# A helical minibinder at the C-terminal helix of HypC

A phenylalanine on the C-terminal helix of HypC, a hydrogenase assembly protein from Pseudomonadota, lies at the centre of the site considered here. Alanines, isoleucines and a methionine form a hydrophobic surface around it, with charged residues at the rim.

Target sequence: MCMAIPSRIVALDGMMATVECFGEQRDVSLILLVDEVVLGDYVLVQAGRFAYQRIEAEPAQEALRAFSEIIAAS

Starting minibinder, 73 residues: SPEELRIHRIIFDSIIDLVLSLVPKVEDPLLFLDKVRRIFERLASKVDPKKRRIVEFVMREIEEKVKEYVRNQ

This is the structural model for those sequences.
Amino acid sequence: MCMAIPSRIVALDGMMATVECFGEQRDVSLILLVDEVVLGDYVLVQAGRFAYQRIEAEPAQEALRAFSEIIAAS
Amino acid sequence: SPEELRIHRIIFDSIIDLVLSLVPKVEDPLLFLDKVRRIFERLASKVDPKKRRIVEFVMREIEEKVKEYVRNQ
Repeated sequence: MCMAIPSRIVALDGMMATVECFGEQRDVSLILLVDEVVLGDYVLVQAGRFAYQRIEAEPAQEALRAFSEIIAAS
Repeated sequence: SPEELRIHRIIFDSIIDLVLSLVPKVEDPLLFLDKVRRIFERLASKVDPKKRRIVEFVMREIEEKVKEYVRNQ
């Protein structure tokens, strides 16, 4: 099962975006998104390549901190 | 709001999946569980009281599953 880890949009090009998660960048398709997005927005990405949900920054940042802390505790 | 709750559920399900995927890889699963509990306690202190119940429910589910894993080893 692919985990829903928030990724931040750092570049936009039509229906493609570059997102960053934990310092790693990857290109994802925006074709599944209902909402429009801008640079700096956070999205959930499925199958590693398709953004499917925009989320607000505060809950995204809180989730990323929790993921990071849990990994560090292991 | 219904959308906000859906998003929280998606994120919390992923946190549960992460924790459970790590349990077989750690040396001391009960120590790991204690550390995770402290992380969740901090998260619960930062959300409003209505959302705190969701965080507490998620933590109880994690505790139950980790303890079950330990019993079956």

All structures and binding outcomes described here are predicted by computation, and none is measured.

Binder helix 1 runs from target Q53 and I55, past the target's N-terminal loop and the central F67, to target I70 and S74. Binder helix 2 lies along target A66, E69, I70 and A73. Each variant is made from the running best, initially the starting design, and compared with it. Substitutions always refer to the binder.

## The target's C-terminal end

The first variant carries F32I in helix 2, replacing a ring that rests against target I70, A73 and S74. The predicted affinity conferred by F32I trails that of the running best by a wide margin. No reliable complex emerges, so new contacts cannot be assigned. Isoleucine is hydrophobic but shorter and branched, which suggests that this position depends on the reach or flatness of a ring.

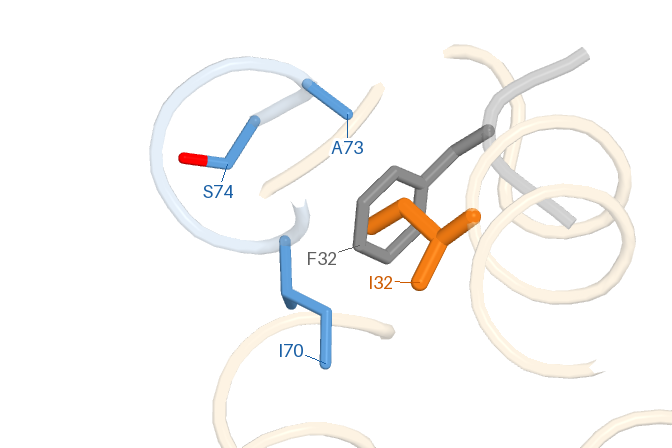
F32I beside target I70, A73 and S74, with the old side chain gray, the new one orange and target residues blue. Each close-up shows one of several predicted models, with close polar atoms joined by dashes; the text follows the consensus of the predictions, so the two can differ.

K35L replaces a helix 2 lysine that lies against target A73. In the model, K35L probably impairs binding severely. The binder has no dependable placement on the target. One contact with an alanine does not explain so large an effect, although the length or charged tip of lysine may matter.

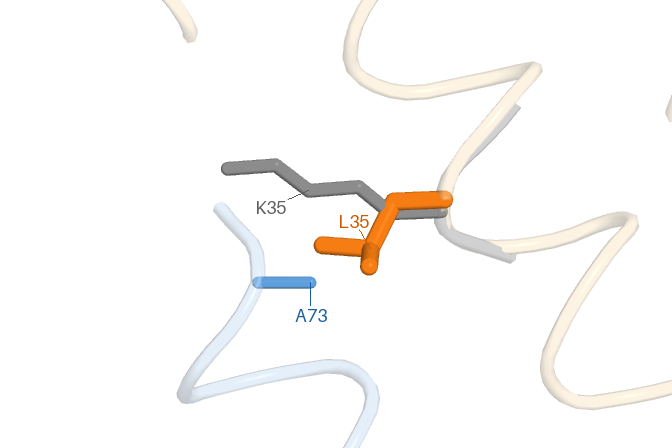
K35L near target A73, with the variant laid onto the earlier design's pose.

The next variant combines K35Y, at the same position facing target A73, with L22M, where the helix 1 leucine meets target I70 and S74. The double change is predicted to hurt binding greatly. The bound arrangement is again uncertain. The result is compatible with a preference for lysine at position 35, but the methionine could also be responsible.

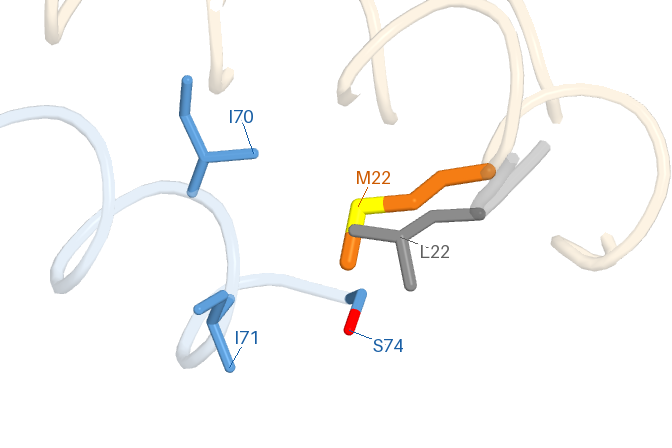
L22M beside target I70, I71 and S74.

## The central patch and its flanks

I10T and D17E alter the flank of helix 1, where I10 grazes target A4, L44 and Y52, and D17 just reaches target M1 and M3. The computed affinity conferred by the pair roughly equals that of the running best, and neither is kept. T10 still brushes target A4 and Y52, while the longer E17 settles against target M3. These peripheral contacts appear to count for little.

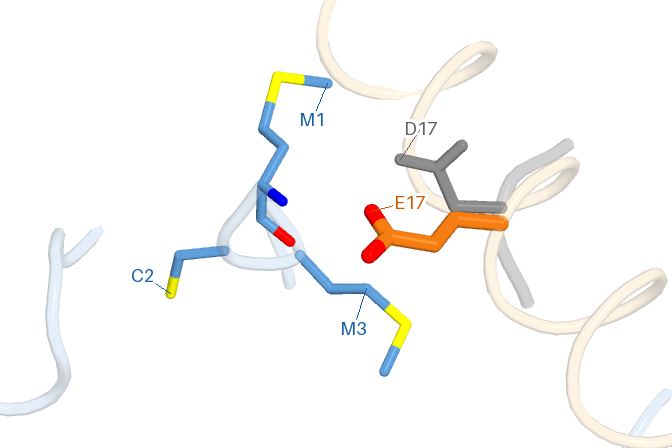
D17E beside target M1, C2 and M3.

R6I and I15L, both in helix 1, replace an arginine that hydrogen-bonds to target Q53 and an isoleucine that touches target F67. Together they probably make little difference to predicted binding, and the starting design stays. I6 has no lasting target contact, whereas L15 meets target A66 as well as F67. The hydrogen bond may be dispensable, or the broader leucine contact may offset its loss.

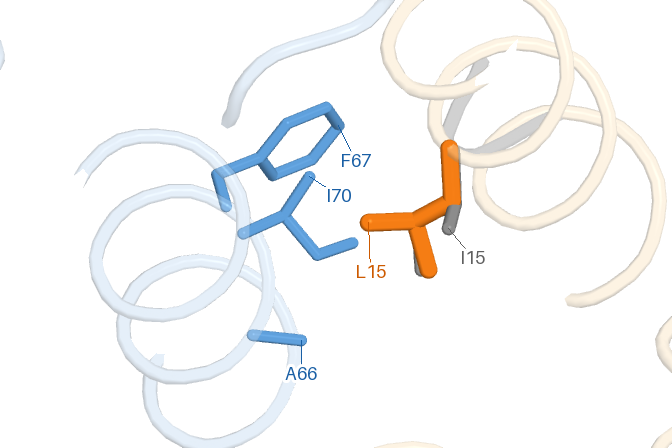
I15L beside target A66, F67 and I70.

I7V and I39V each shorten an isoleucine by one carbon. I7 in helix 1 sits on target Q53 and I55, and I39 in helix 2 on target E69 and I70. The change is about neutral for modelled binding and is not retained. V7 keeps both partners, and V39 touches target A66 and E69. Valine seems to preserve enough of the branched hydrophobic surface.

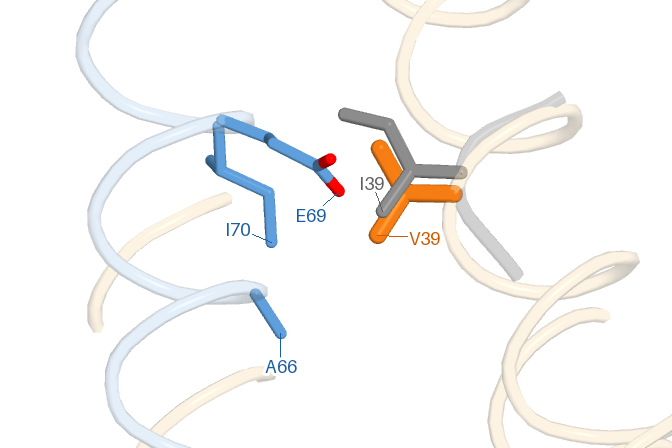
I39V beside target A66, E69 and I70.

E3K reverses a charge near the start of helix 1, where glutamate lies close to the similarly charged target D35. It comes with I15M, replacing the isoleucine on target F67. The predicted affinity conferred by the pair far exceeds that of the running best, and both are carried forward. K3 forms a salt bridge with target D35, and M15 spreads across target A63, A66, F67 and I70. Binder I11 also gains target F67, while binder R6 loses its hydrogen bond and binder F32 loses target I70. Turning repulsion into attraction and fitting a flexible side chain over the small alanines are both plausible causes, and their shares cannot be separated.

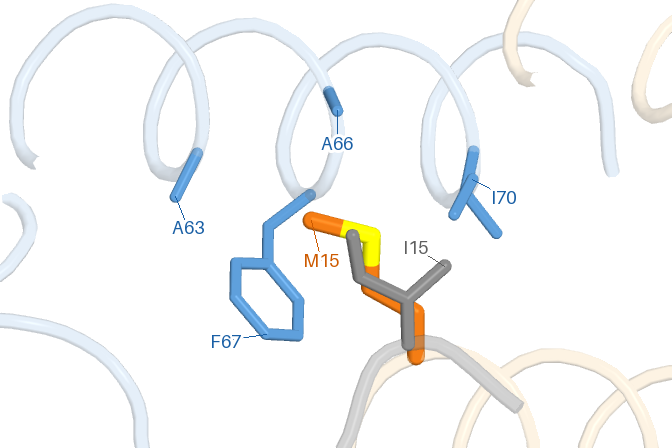
I15M beside target A63, A66, F67 and I70.

H8I and L18V change two helix 1 residues: H8 makes a glancing contact with target P59, and L18 rests on target M3, I70 and I71. The pair probably impairs binding, as modelled, and is set aside. I8 has no consistent partner, and V18 touches target M3 and F67 but neither isoleucine. Valine may be too short to span the patch, though a cost from H8I is not excluded.

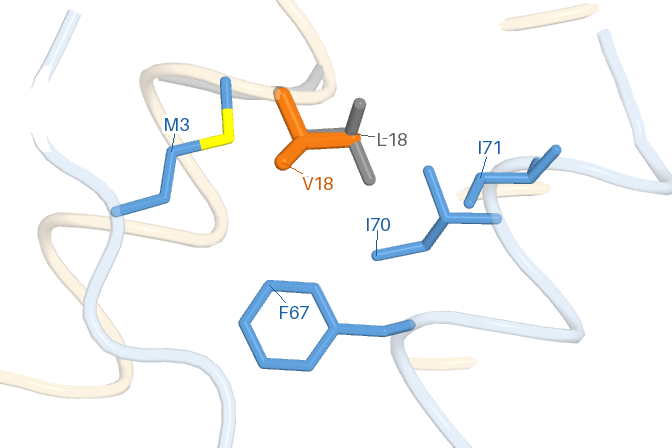
L18V beside target M3, F67, I70 and I71.

## The charged rim and neighbouring hydrophobic contacts

I7Y and K46Y replace the isoleucine on target Q53 and I55 and a helix 2 lysine near the positively charged target R65. The change is expected to hurt binding. Y7 retains only target Q53, and Y46 lies against target E62. A bulky ring may fit poorly where isoleucine reaches target I55, but either tyrosine could account for the decline.

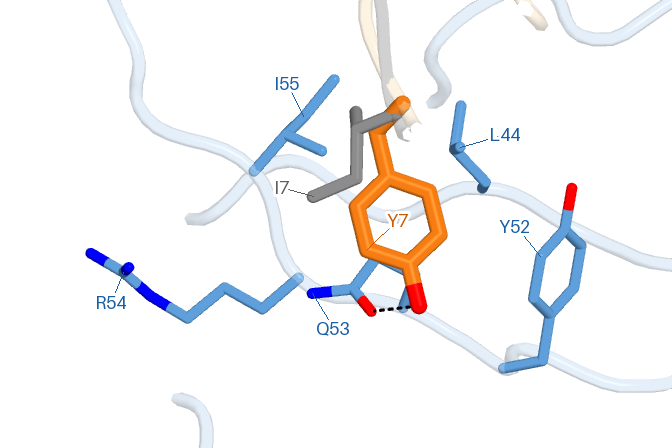
I7Y beside target L44, Y52, Q53, R54 and I55.

K46E reverses the charge of that lysine near target R65 and is paired with I16K, at a helix 1 position with no regular target contact. The predicted affinity conferred by the pair exceeds that of the running best, so both are adopted. K16 stays out of the interface, while E46 trades the like-charge pairing with target R65 for one with target E62. Nearby packing shifts, with binder I11 moving from target F67 to A63. The contacts do not clearly explain the gain or assign it to either substitution.

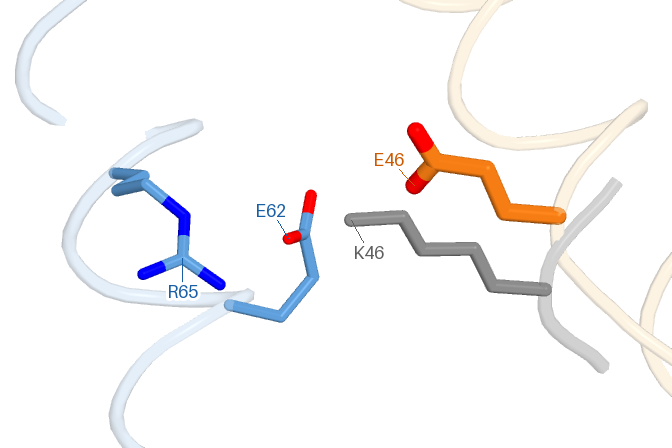
K46E beside target E62 and R65.

V19M and F40M affect two neighbours of target I70: V19 packs against it from helix 1, and F40 skims it from helix 2. They probably make no appreciable difference to computed binding and are not kept. M19 only grazes target I70, M40 has no stable contact, and the salt bridge from binder K3 to target D35 is absent. These positions appear tolerant, and the bridge itself may not be essential.

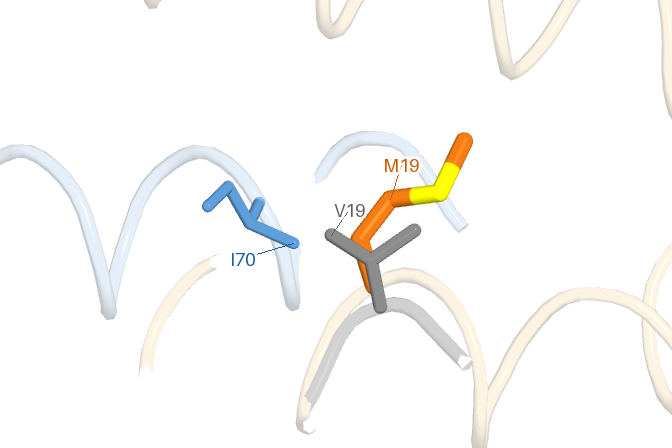
V19M beside target I70.

L43A trims a helix 2 leucine that, in the running best, contacts target E62 and A66. The L43A change helps predicted binding and is carried forward. A43 makes no persistent target contact, but binder I11, I39 and R42 gain contacts with target F67, A66 and R65, respectively. Removing bulk may let the surrounding side chains seat more closely.

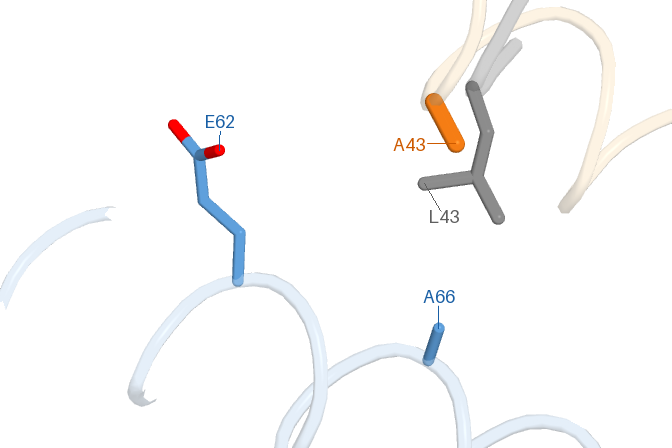
L43A beside target E62 and A66.

## Contacts with the two target termini

F32N and K35I replace the ring on target A73 and S74 and the lysine on target A73. The modelled affinity conferred by the pair falls far below that of the running best. No trustworthy complex is obtained. Each position is sensitive when altered alone, so loss of the ring, the lysine or both could be the cause.

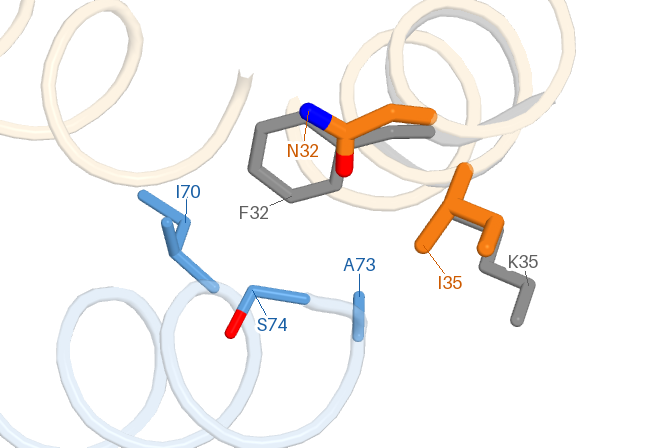
F32N and K35I near target I70, A73 and S74, with the variant laid onto the earlier design's pose.

S14D and L22V both lie in helix 1. S14 nestles among target M3, A4 and F67 and hydrogen-bonds to the A4 backbone, while L22 touches target S74. The pair probably impairs binding severely, according to the prediction. The binder's placement is unresolved. Burying a carboxylate in the serine's snug site is likely to be costly, although shortening residue 22 may contribute.

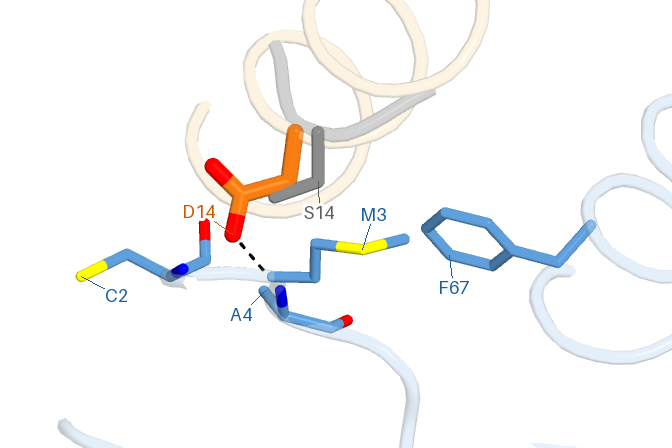
S14D beside target C2, M3, A4 and F67.

I7D and L22S put polar side chains in place of the isoleucine on target Q53 and I55 and the leucine on target S74. The change is predicted to hurt binding greatly. D7 keeps only target I55, and S22 scarcely reaches target S74. Binder K3 exchanges its salt bridge for a hydrogen bond to the backbone of target R54, and binder I11 and L18 lose target F67 and I71, respectively. Removing hydrophobic surface toward both ends of helix 1 may loosen its middle.

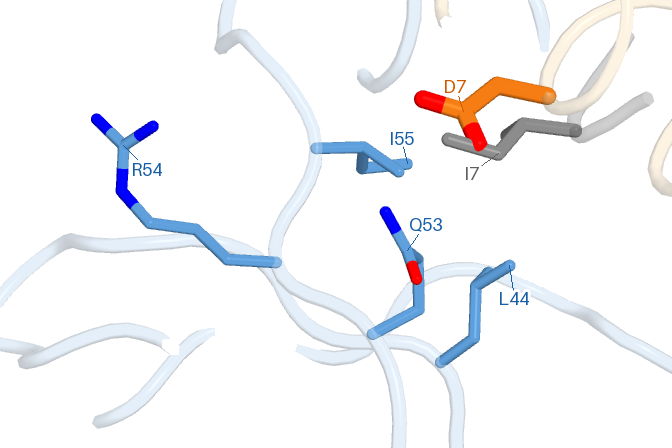
I7D beside target L44, Q53, R54 and I55.

M15W enlarges the methionine spanning target A63, A66, F67 and I70, and F32S removes the ring on target A73 and S74. The expected affinity conferred by the pair trails far behind that of the running best. The model offers no credible bound arrangement. Tryptophan may crowd the central patch, but loss of the ring at position 32 could suffice.

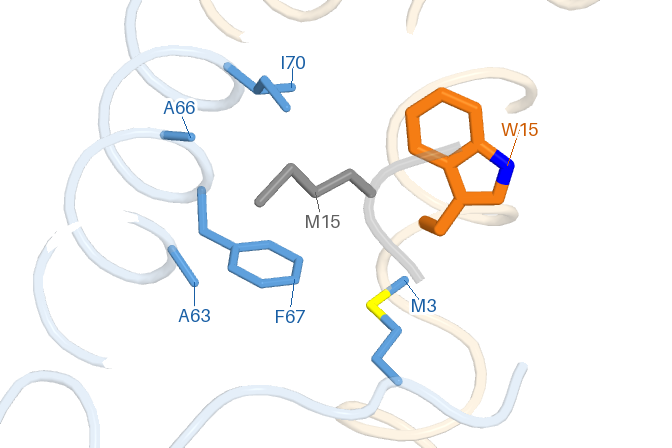
M15W near target M3, A63, A66, F67 and I70, with the variant laid onto the earlier design's pose.

S14R replaces the serine bonded to the backbone of target A4. It comes with R42Y in helix 2, where the arginine forms a salt bridge with target E69 and lies against target R65 despite their like charges. The pair probably impairs modelled binding severely. No well-defined complex results. Arginine may be too large for the serine's site, and tyrosine cannot form the salt bridge, but neither effect is isolated.

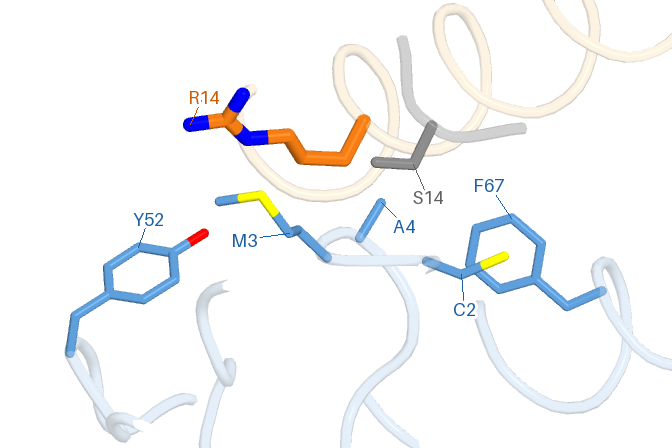
S14R beside target C2, M3, A4, Y52 and F67.

## The edge of the interface and beyond

F32H and D34E alter the ring on target A73 and S74 and a nearby helix 2 aspartate that has no sustained target contact. The change is roughly neutral for predicted binding and is not adopted. H32 keeps both contacts and adds a hydrogen bond to the backbone of target A73. Unlike isoleucine, asparagine and serine, histidine is aromatic, which supports the inference that this position favors a flat ring.

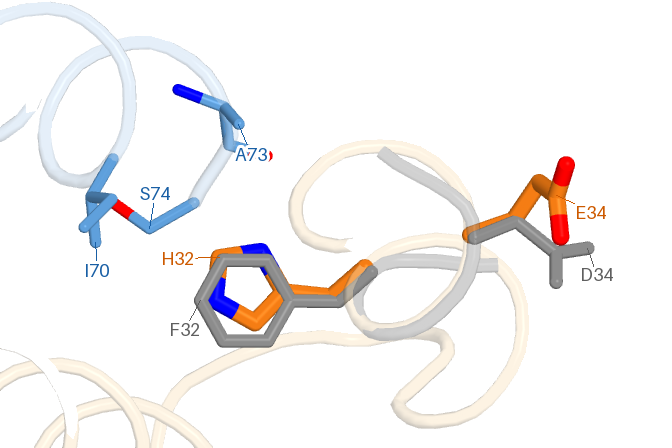
F32H and D34E with target I70, A73 and S74.

V55I adds one carbon to a helix 3 valine that lies away from the target. The computed affinity conferred by V55I about equals that of the running best, which is retained. The new isoleucine also stays clear of the interface, which likely explains the result, although binder I11 loses its contact with target F67.

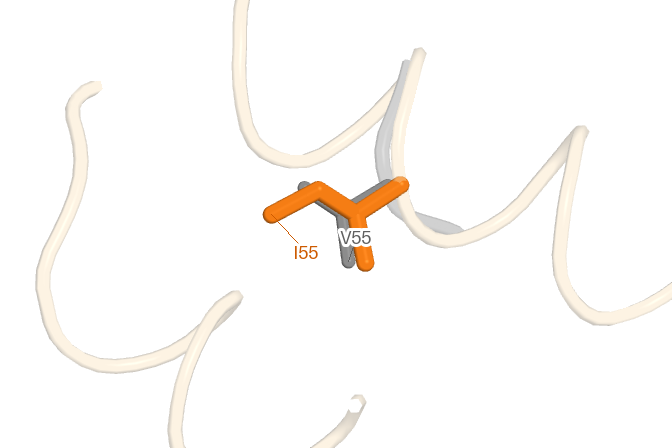
V55I, with no target residue close enough to be drawn.

## The whole interface

The best design overall carries E3K, I15M, I16K, L43A and K46E. Its predicted binding is far better than that of the starting design, and its interface is modelled with confidence.

Final sequence: SPKELRIHRIIFDSMKDLVLSLVPKVEDPLLFLDKVRRIFERAASEVDPKKRRIVEFVMREIEEKVKEYVRNQ

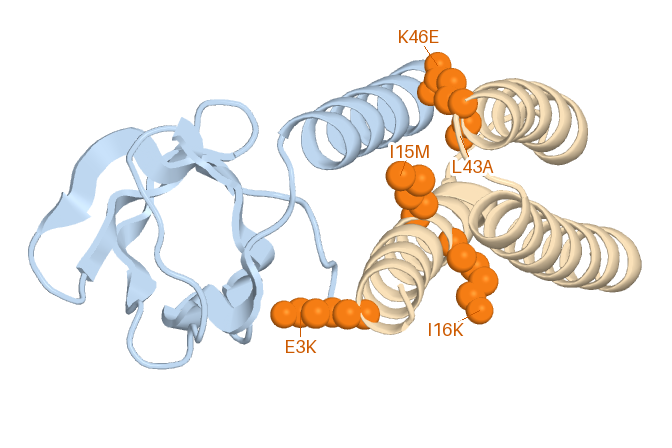
The final complex, with the target pale blue, the binder pale orange and side chains that differ from the start as orange spheres.

The predictions favor a hydrophobic stripe on binder helix 1, formed by I7, I11, M15, L18 and L22, that runs from target I55 across F67 and I70 to S74. They favor a flexible methionine at binder position 15, the reach of leucine at 18 and 22, and isoleucine or valine at 7. A small hydrogen-bonding serine at 14 suits the backbone of target A4, and lysine at 3 complements target D35. These preferences rest on paired substitutions and remain tentative individually.

On binder helix 2, single substitutions support phenylalanine at 32, lysine at 35 and a small residue at 43. Histidine also appears acceptable at 32, and the best design keeps I39 over the target helix and R42 paired with target E69. The predictions argue against a nonaromatic residue at 32, a hydrophobic replacement at 35 and bulk at 43. With less certainty, they also disfavor large or charged residues at 14, tryptophan at 15 and small polar residues at the ends of the hydrophobic stripe.